# Designing a minibinder for a phage head closure protein from Bacillota

Target sequence: MRKDKELVLIKQEYKFDELKNQIPYGEPRRKPVLCSESSVSRNEFYSAGNKGFKPEKVFSIYSFEYDNEALVEFEGQTYSVIRSYVTSYKDIELTCERNIGQ

Starting binder: SVDLEKLTFEDVVEMVERVKEDPAYLKEIYDLAVSQGYIPNFAQGFANVIMIFANGELGDPSEREYVEAFIARAGKEPKKQAIYKALKEYVDSQ

Predicted complex (target, then binder):
């Protein structure tokens, strides 16, 4: 499926202070990437519901773009990545739920 | 071995020719990138671009779009800049 939409991958970076505590370092990194967007499949919806997730969107992006970001933004809405799944040698699917704290 | 932070156009040409002779060399390209601290997803993307070059697939719109998305990161990630530049030079030479 052609990737003709924009997804923003969001990652908070961290460093260690003098006491070895992990603390935020700078602003979250925002990385706009090409994506295709689709609805959650019927099977995935039922399976995710059994595990307490409420998936809403699936984004396909090039796998080389993804570095385990936990948050994404699509059309002004923030989503949490609840699962990633490599679908081909080029592509990874991100299954996402609406970020409750937005 | 090749230092990917200093990758040149000539290095890319050599990699492409090696893959044309032996597709198993793609695994060595992947392993090289991982050994130099590039994350696995990026290393796979780099190997895929070399494979697309070796297979002569830049004429396929979907493969071209993939390659162009891979190299569009110029100026954003210092460790990857030589890679993007050398790959872009290869695309431009075709």
């Amino acid at each position: 499926m052609r990737k003709d939409k924009e997804l923003v991958l969001i990652k908070q970076e961290y460093k260690f202070d003098e006491l070895k505590n992990q603390i935020p370092y700078g602003e979250p990194r925002r990385k706009p990437v090409l994506c295709s967007e689709s609805s959650v499949s019927r099977n995935e919806f039922y399976s995710a519901g059994n595990k307490g997730f409420k998936p809403e969107k699936v984004f396909s992006i090039y796998s080389f773009e993804y570095d385990n970001e936990a948050l994404v933004e699509f059309e002004g809405q923030t989503y949490s990545v609840i699962r990633s799944y490599v679908t081909s040698y080029k592509d990874i699917e991100l299954t996402c739920e609406r970020n409750i704290g937005q | 071995s090749v230092d990917l932070e200093k990758l040149t156009f000539e290095d890319v040409v050599e990699m492409v020719e090696r893959v044309k002779e032996d597709p198993a060399y793609l695994k060595e390209i992947y392993d090289l990138a991982v050994s130099q601290g590039y994350i696995p997803n990026f290393a796979q993307g780099f190997a895929n671009v070399i494979m697309i070059f070796a297979n002569g697939e830049l004429g396929d719109p979907s493969e071209r779009e993939y390659v162009e998305a891979f190299i569009a990161r110029a100026g954003k990630e210092p460790k990857k800049q030589a890679i993007y530049k050398a790959l872009k030079e290869y695309v431009d030479s075709q």

All structures, gains, losses and ties described here are computed rather than measured.

## Trial 1

Problem: What is your best estimate of whether the binder mutations A69V and F70A strengthen, weaken or preserve binding?

Solution: They weaken it, by this estimate, so the starting design remains the baseline. In helix 4, valine keeps alanine's contact with target Y62 and adds target F64. A70 still touches F64, but a methyl group probably replaces an aromatic ring poorly. Neither mutation is tested alone.

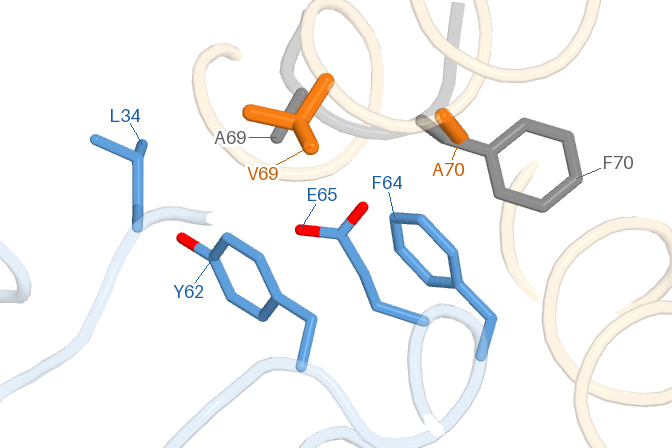
A69V and F70A near target Y62 and F64, with old side chains gray, new ones orange and target residues blue. Dashes in these pictures mark polar contacts in a single prediction; the text follows the consensus of the predictions, so the two can differ.

## Trial 2

Problem: What consequence do Y66V and R73I have for predicted binding?

Solution: It becomes much weaker, and the baseline stays. In helix 4, the binder's Y66 lies against target Y62, F64 and K90, while R73 bonds to target E65 and the P32 backbone. The variant cannot be placed reliably, perhaps because short, branched side chains reproduce neither role.

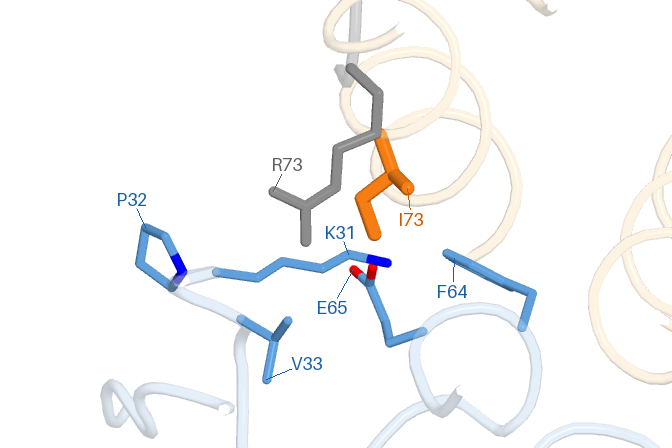
R73I overlaid on the baseline pose, near target K31, P32 and E65.

## Trial 3

Problem: Assess whether Y66S damages predicted binding.

Solution: It does, severely, and is discarded. This mutation alone leaves no dependable model of the complex. Serine keeps a hydroxyl but lacks the ring, suggesting that target Y62, F64 and K90 need a broad surface to rest against.

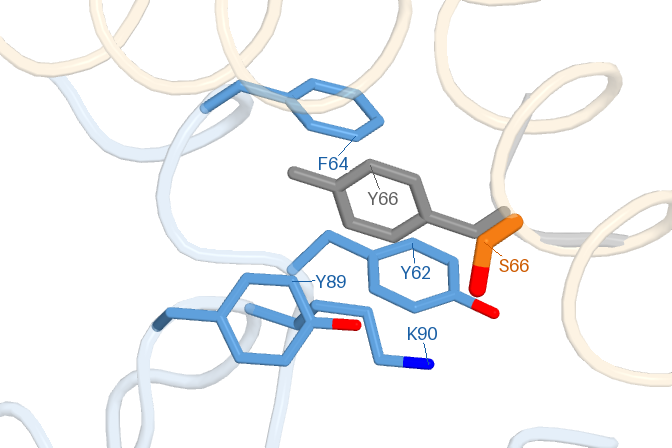
Y66S overlaid on the baseline pose, near target Y62, F64 and K90.

## Trial 4

Problem: Is the variant with I39N and K79R expected to bind less or more avidly than the baseline?

Solution: More avidly, by prediction, and it becomes the baseline. Loop residue 39 touches target D67 before and after, and a polar amide may suit that carboxylate better than isoleucine does. Loop residue 79 has no lasting target contact either way, and binder N41 loses its hydrogen bond to the target S63 backbone. Neither mutation can be credited separately.

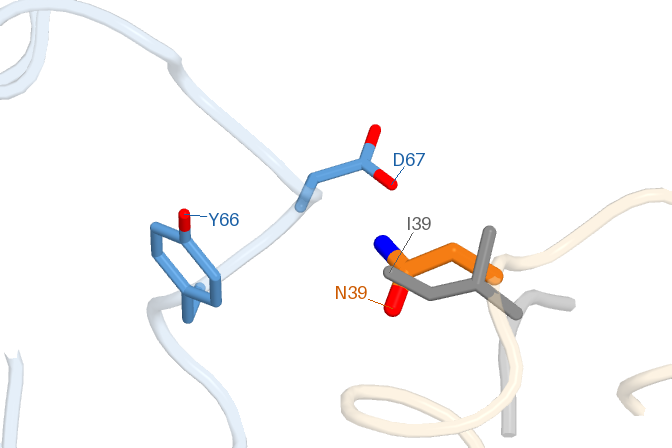
I39N beside target Y66 and D67.

## Trial 5

Problem: In your opinion, do E65I and F70Q push the predicted affinity up or down?

Solution: Far down, so the baseline holds. Isoleucine gives up helix 4's salt bridge to target R2 and only grazes target Y62. Glutamine still meets target F64, but is probably a poorer partner for that ring than phenylalanine. Binder N39 also loses touch with target D67.

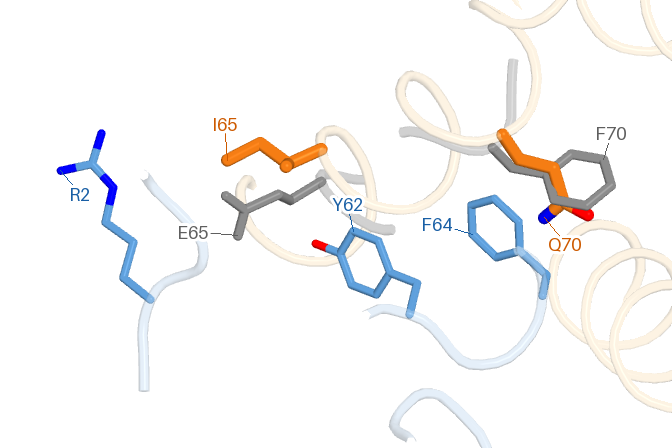
E65I and F70Q near target R2, Y62 and F64.

## Trial 6

Problem: Comment on whether E63F favours or disfavours predicted binding.

Solution: It disfavours binding in the model and is dropped. The glutamate in helix 4 forms a salt bridge with target K90, whereas phenylalanine merely brushes target Y89. Losing the charge pair for so little packing likely explains the decline.

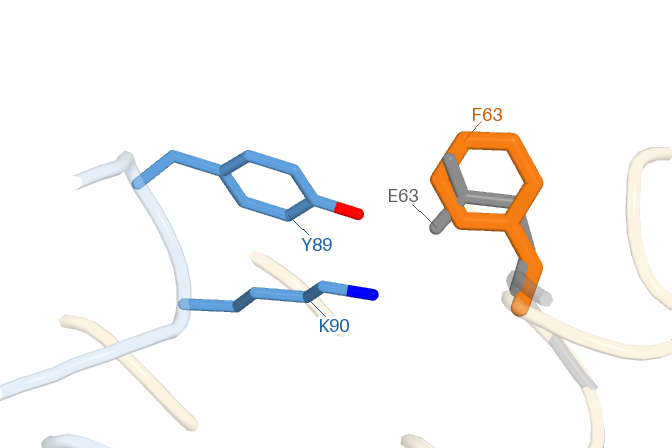
E63F beside target Y89 and K90.

## Trial 7

Problem: Would you estimate that N41R strengthens, weakens or preserves binding?

Solution: It weakens it, by this estimate, and is not kept. In helix 3, asparagine hydrogen-bonds to the backbone of target Y66. Arginine instead rests against target S63 and Y66 and bonds to target N68. Binder E65 gains contact with target L34, but N39 leaves target D67. The longer side chain may fit this spot awkwardly.

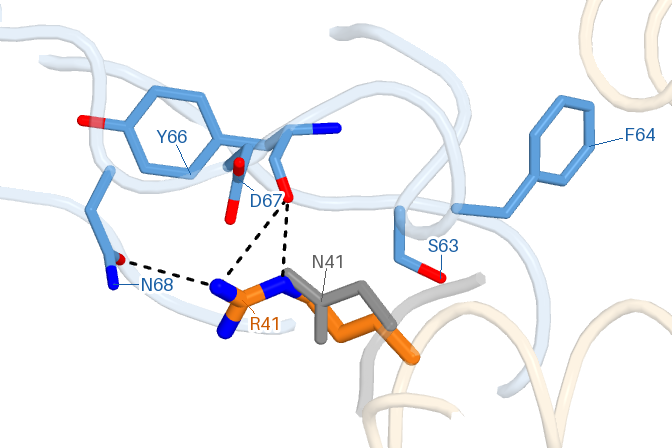
N41R near target S63, Y66 and N68.

## Trial 8

Problem: What effect do Y66E and E77L have on predicted binding?

Solution: It becomes much weaker, with no credible bound arrangement, and the baseline stands. Binder E77 sits in a loop without steady target contact, so suspicion falls on position 66. Glutamate could in principle pair with target K90, but like valine and serine it offers target Y62 and F64 no ring.

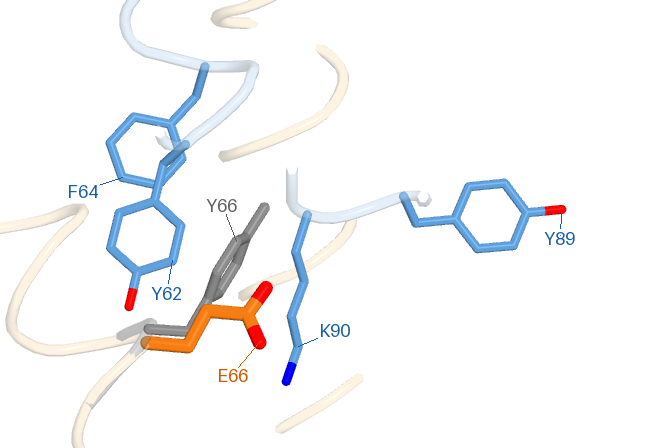
Y66E overlaid on the baseline pose, near target Y62, F64 and K90.

## Trial 9

Problem: Judge whether E65A and K76M harm predicted binding.

Solution: They don't; it is about stable, and the baseline is retained. Alanine forfeits the salt bridge to target R2, while residue 76, also in helix 4, makes no persistent contact. Binder R73 trades its bridge to target E65 for packing against target F64. The R2 bridge thus looks dispensable, which points to F70Q or the isoleucine itself in trial 5.

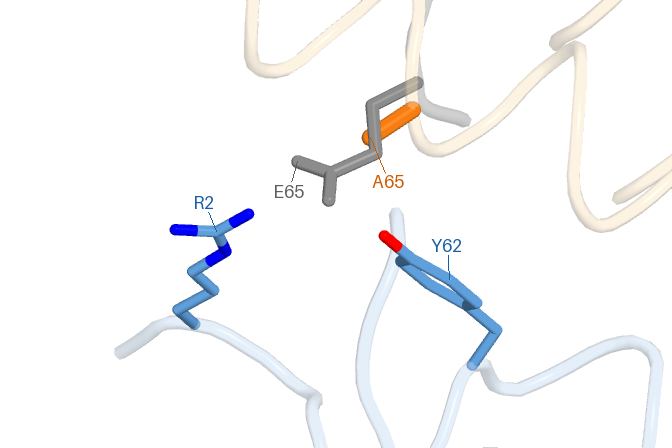
E65A near target R2 and Y62.

## Trial 10

Problem: Should the variant with N41R and E63W bind less or more avidly than the baseline?

Solution: Much less avidly, by prediction, so it is set aside. No trustworthy complex emerges. Both positions have already fared worse with bulky replacements, and giving up the links to the target's Y66 backbone and K90 together may compound the damage.

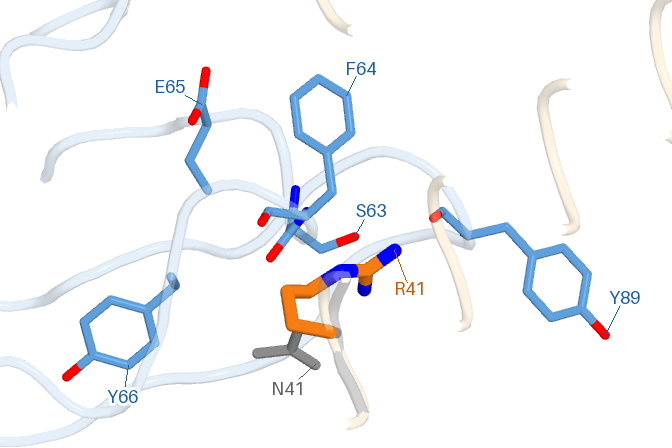
N41R overlaid on the baseline pose, near target S63, F64 and Y66.

## Trial 11

Problem: Do you think Y38F moves the predicted affinity up or down?

Solution: Up, and the mutation joins the baseline. This loop residue loses only a hydroxyl and has no consistent target contact in either form. Binder R73 gains packing against target F64, so the benefit may be indirect, although that contact also appears in trial 9 without a gain.

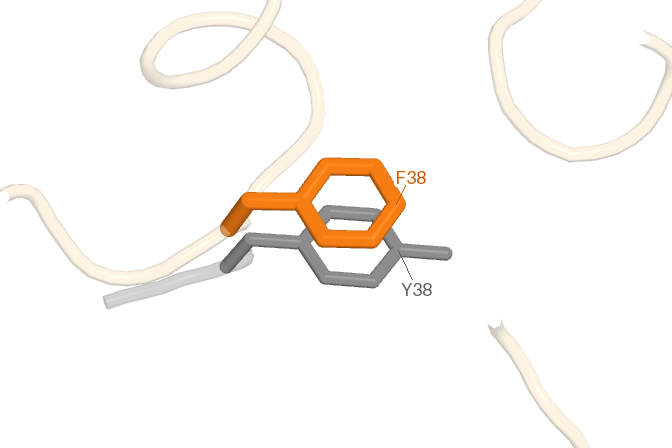
Y38F, with no target residue close enough to draw.

## Trial 12

Problem: Say whether Y30K and K80M favour or disfavour predicted binding.

Solution: They favour it, and both are carried forward. Position 30 in helix 2 gains a positive charge and position 80 in a loop loses one. Neither steadily touches the target before or after, so the contacts do not explain the improvement.

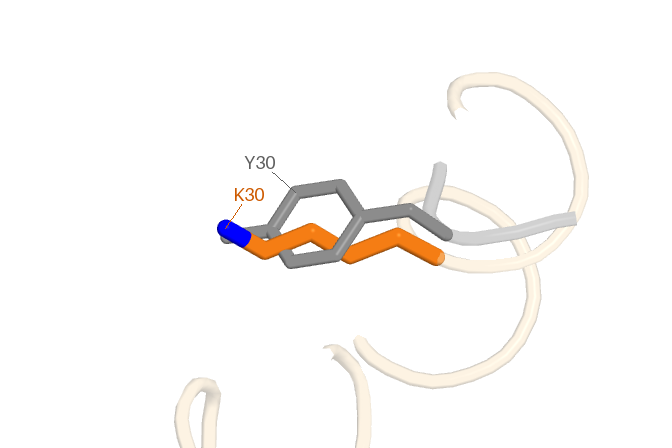
Y30K, with no target residue close enough to draw.

## Trial 13

Problem: By your best estimate, does S62D strengthen, weaken or preserve binding?

Solution: It roughly preserves it, by this estimate, and the baseline keeps serine. Aspartate might seem a natural partner for target K90, but both residues only skim that lysine from helix 4, and no salt bridge forms.

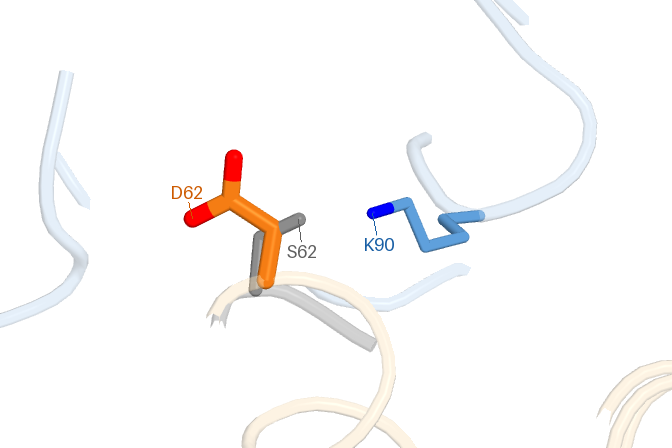
S62D beside target K90.

## Trial 14

Problem: What follows for predicted binding from N41S and R73Y?

Solution: It becomes much weaker, leaving the baseline in place. Serine loses the hydrogen bond to the target Y66 backbone. Tyrosine keeps arginine's packing and replaces its like-charge encounter with target K31 by a hydrogen bond. However, it loses the bonds to target E65 and the P32 backbone, which may matter more.

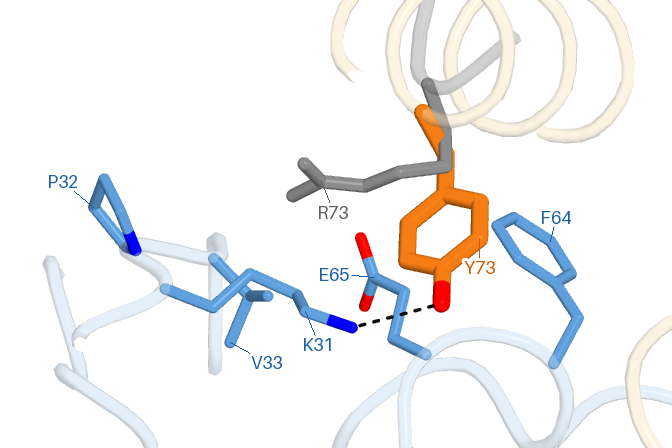
R73Y near target K31, P32 and E65.

## Trial 15

Problem: Assess whether N41H and F42H impair predicted binding.

Solution: They don't; it holds about level, and the baseline is unchanged. In helix 3, H41 exchanges the backbone hydrogen bond for packing against target F64 and D67, while H42 only grazes target K31 and F64. Binder N39 loses target D67, and E63 adds packing against target K90. The new contacts may offset the losses, so the backbone bond seems replaceable.

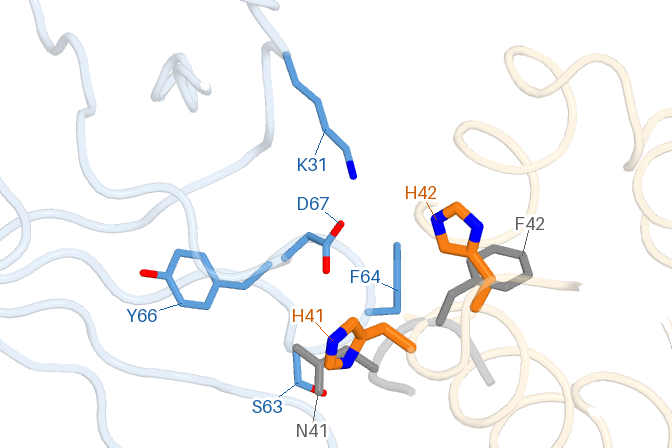
N41H and F42H near target K31, F64 and D67.

## Trial 16

Problem: Would you expect the variant with N39Q and R73N to bind less or more avidly than the baseline?

Solution: Far less avidly, by prediction, and it is discarded. Q39 scarcely reaches target D67. N73 hydrogen-bonds to target K31 but, like tyrosine, loses the target E65 salt bridge and P32 backbone bond, a plausible shared cause. Binder N41 regains its bond to target S63 without rescuing the design.

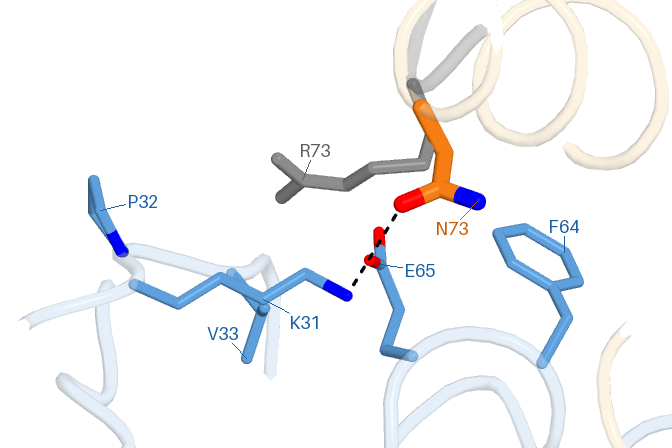
R73N near target K31, P32 and E65.

## Trial 17

Problem: In your view, do E63Y and R73F push the predicted affinity up or down?

Solution: Down, so the baseline remains. Tyrosine leans on target Y89 but gives up glutamate's hydrogen bond to it and the bridge to target K90. Phenylalanine keeps arginine's packing without its polar bonds. Binder N48 and M51 also stop packing against Y89. Rings appear to be poor substitutes for these two charges.

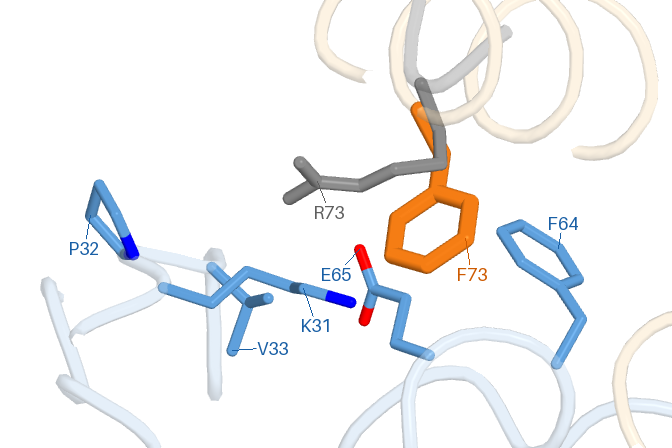
R73F near target K31, F64 and E65.

## The final design

The best design comes from trial 12. It carries Y30K, Y38F, I39N, K79R and K80M, has a confidently modelled interface and is predicted to bind far better than the start.

Final binder: SVDLEKLTFEDVVEMVERVKEDPAYLKEIKDLAVSQGFNPNFAQGFANVIMIFANGELGDPSEREYVEAFIARAGKEPRMQAIYKALKEYVDSQ

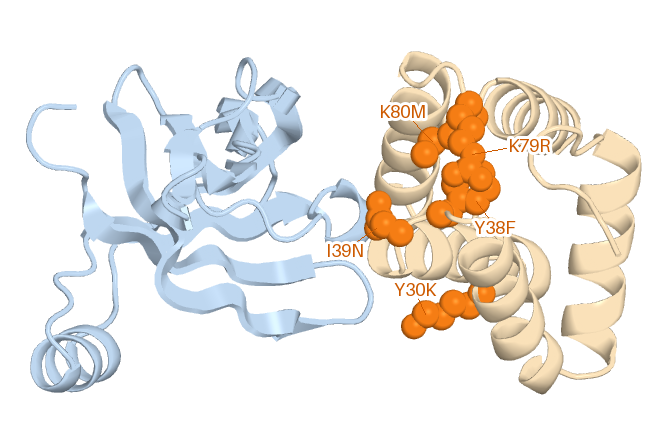
The final complex, with the target pale blue, the binder pale orange and side chains that differ from the start as orange spheres.

## What this target wants

The predictions favour an aromatic core on the binder's helix 4. Y66, against target Y62, F64 and K90, has the clearest support. F70 against target F64 probably helps too, though it is never changed alone.

Around that core, they favour glutamate at binder position 63 for target K90 and Y89, and arginine at 73 for target E65 and the P32 backbone. Every replacement of R73 fares worse, always alongside another mutation. Binder position 41 suits asparagine, or histidine when paired with H42, and asparagine at 39 is compatible with target D67. Binder N48 and M51 meet target Y89 but are untested.

The models argue against small or acidic residues at binder position 66, aromatic rings at 63 or 73, and arginine at 41. Positions 62 and 65 show some tolerance. Four of the five retained mutations have no steady target contact, so positions outside the interface also deserve attention.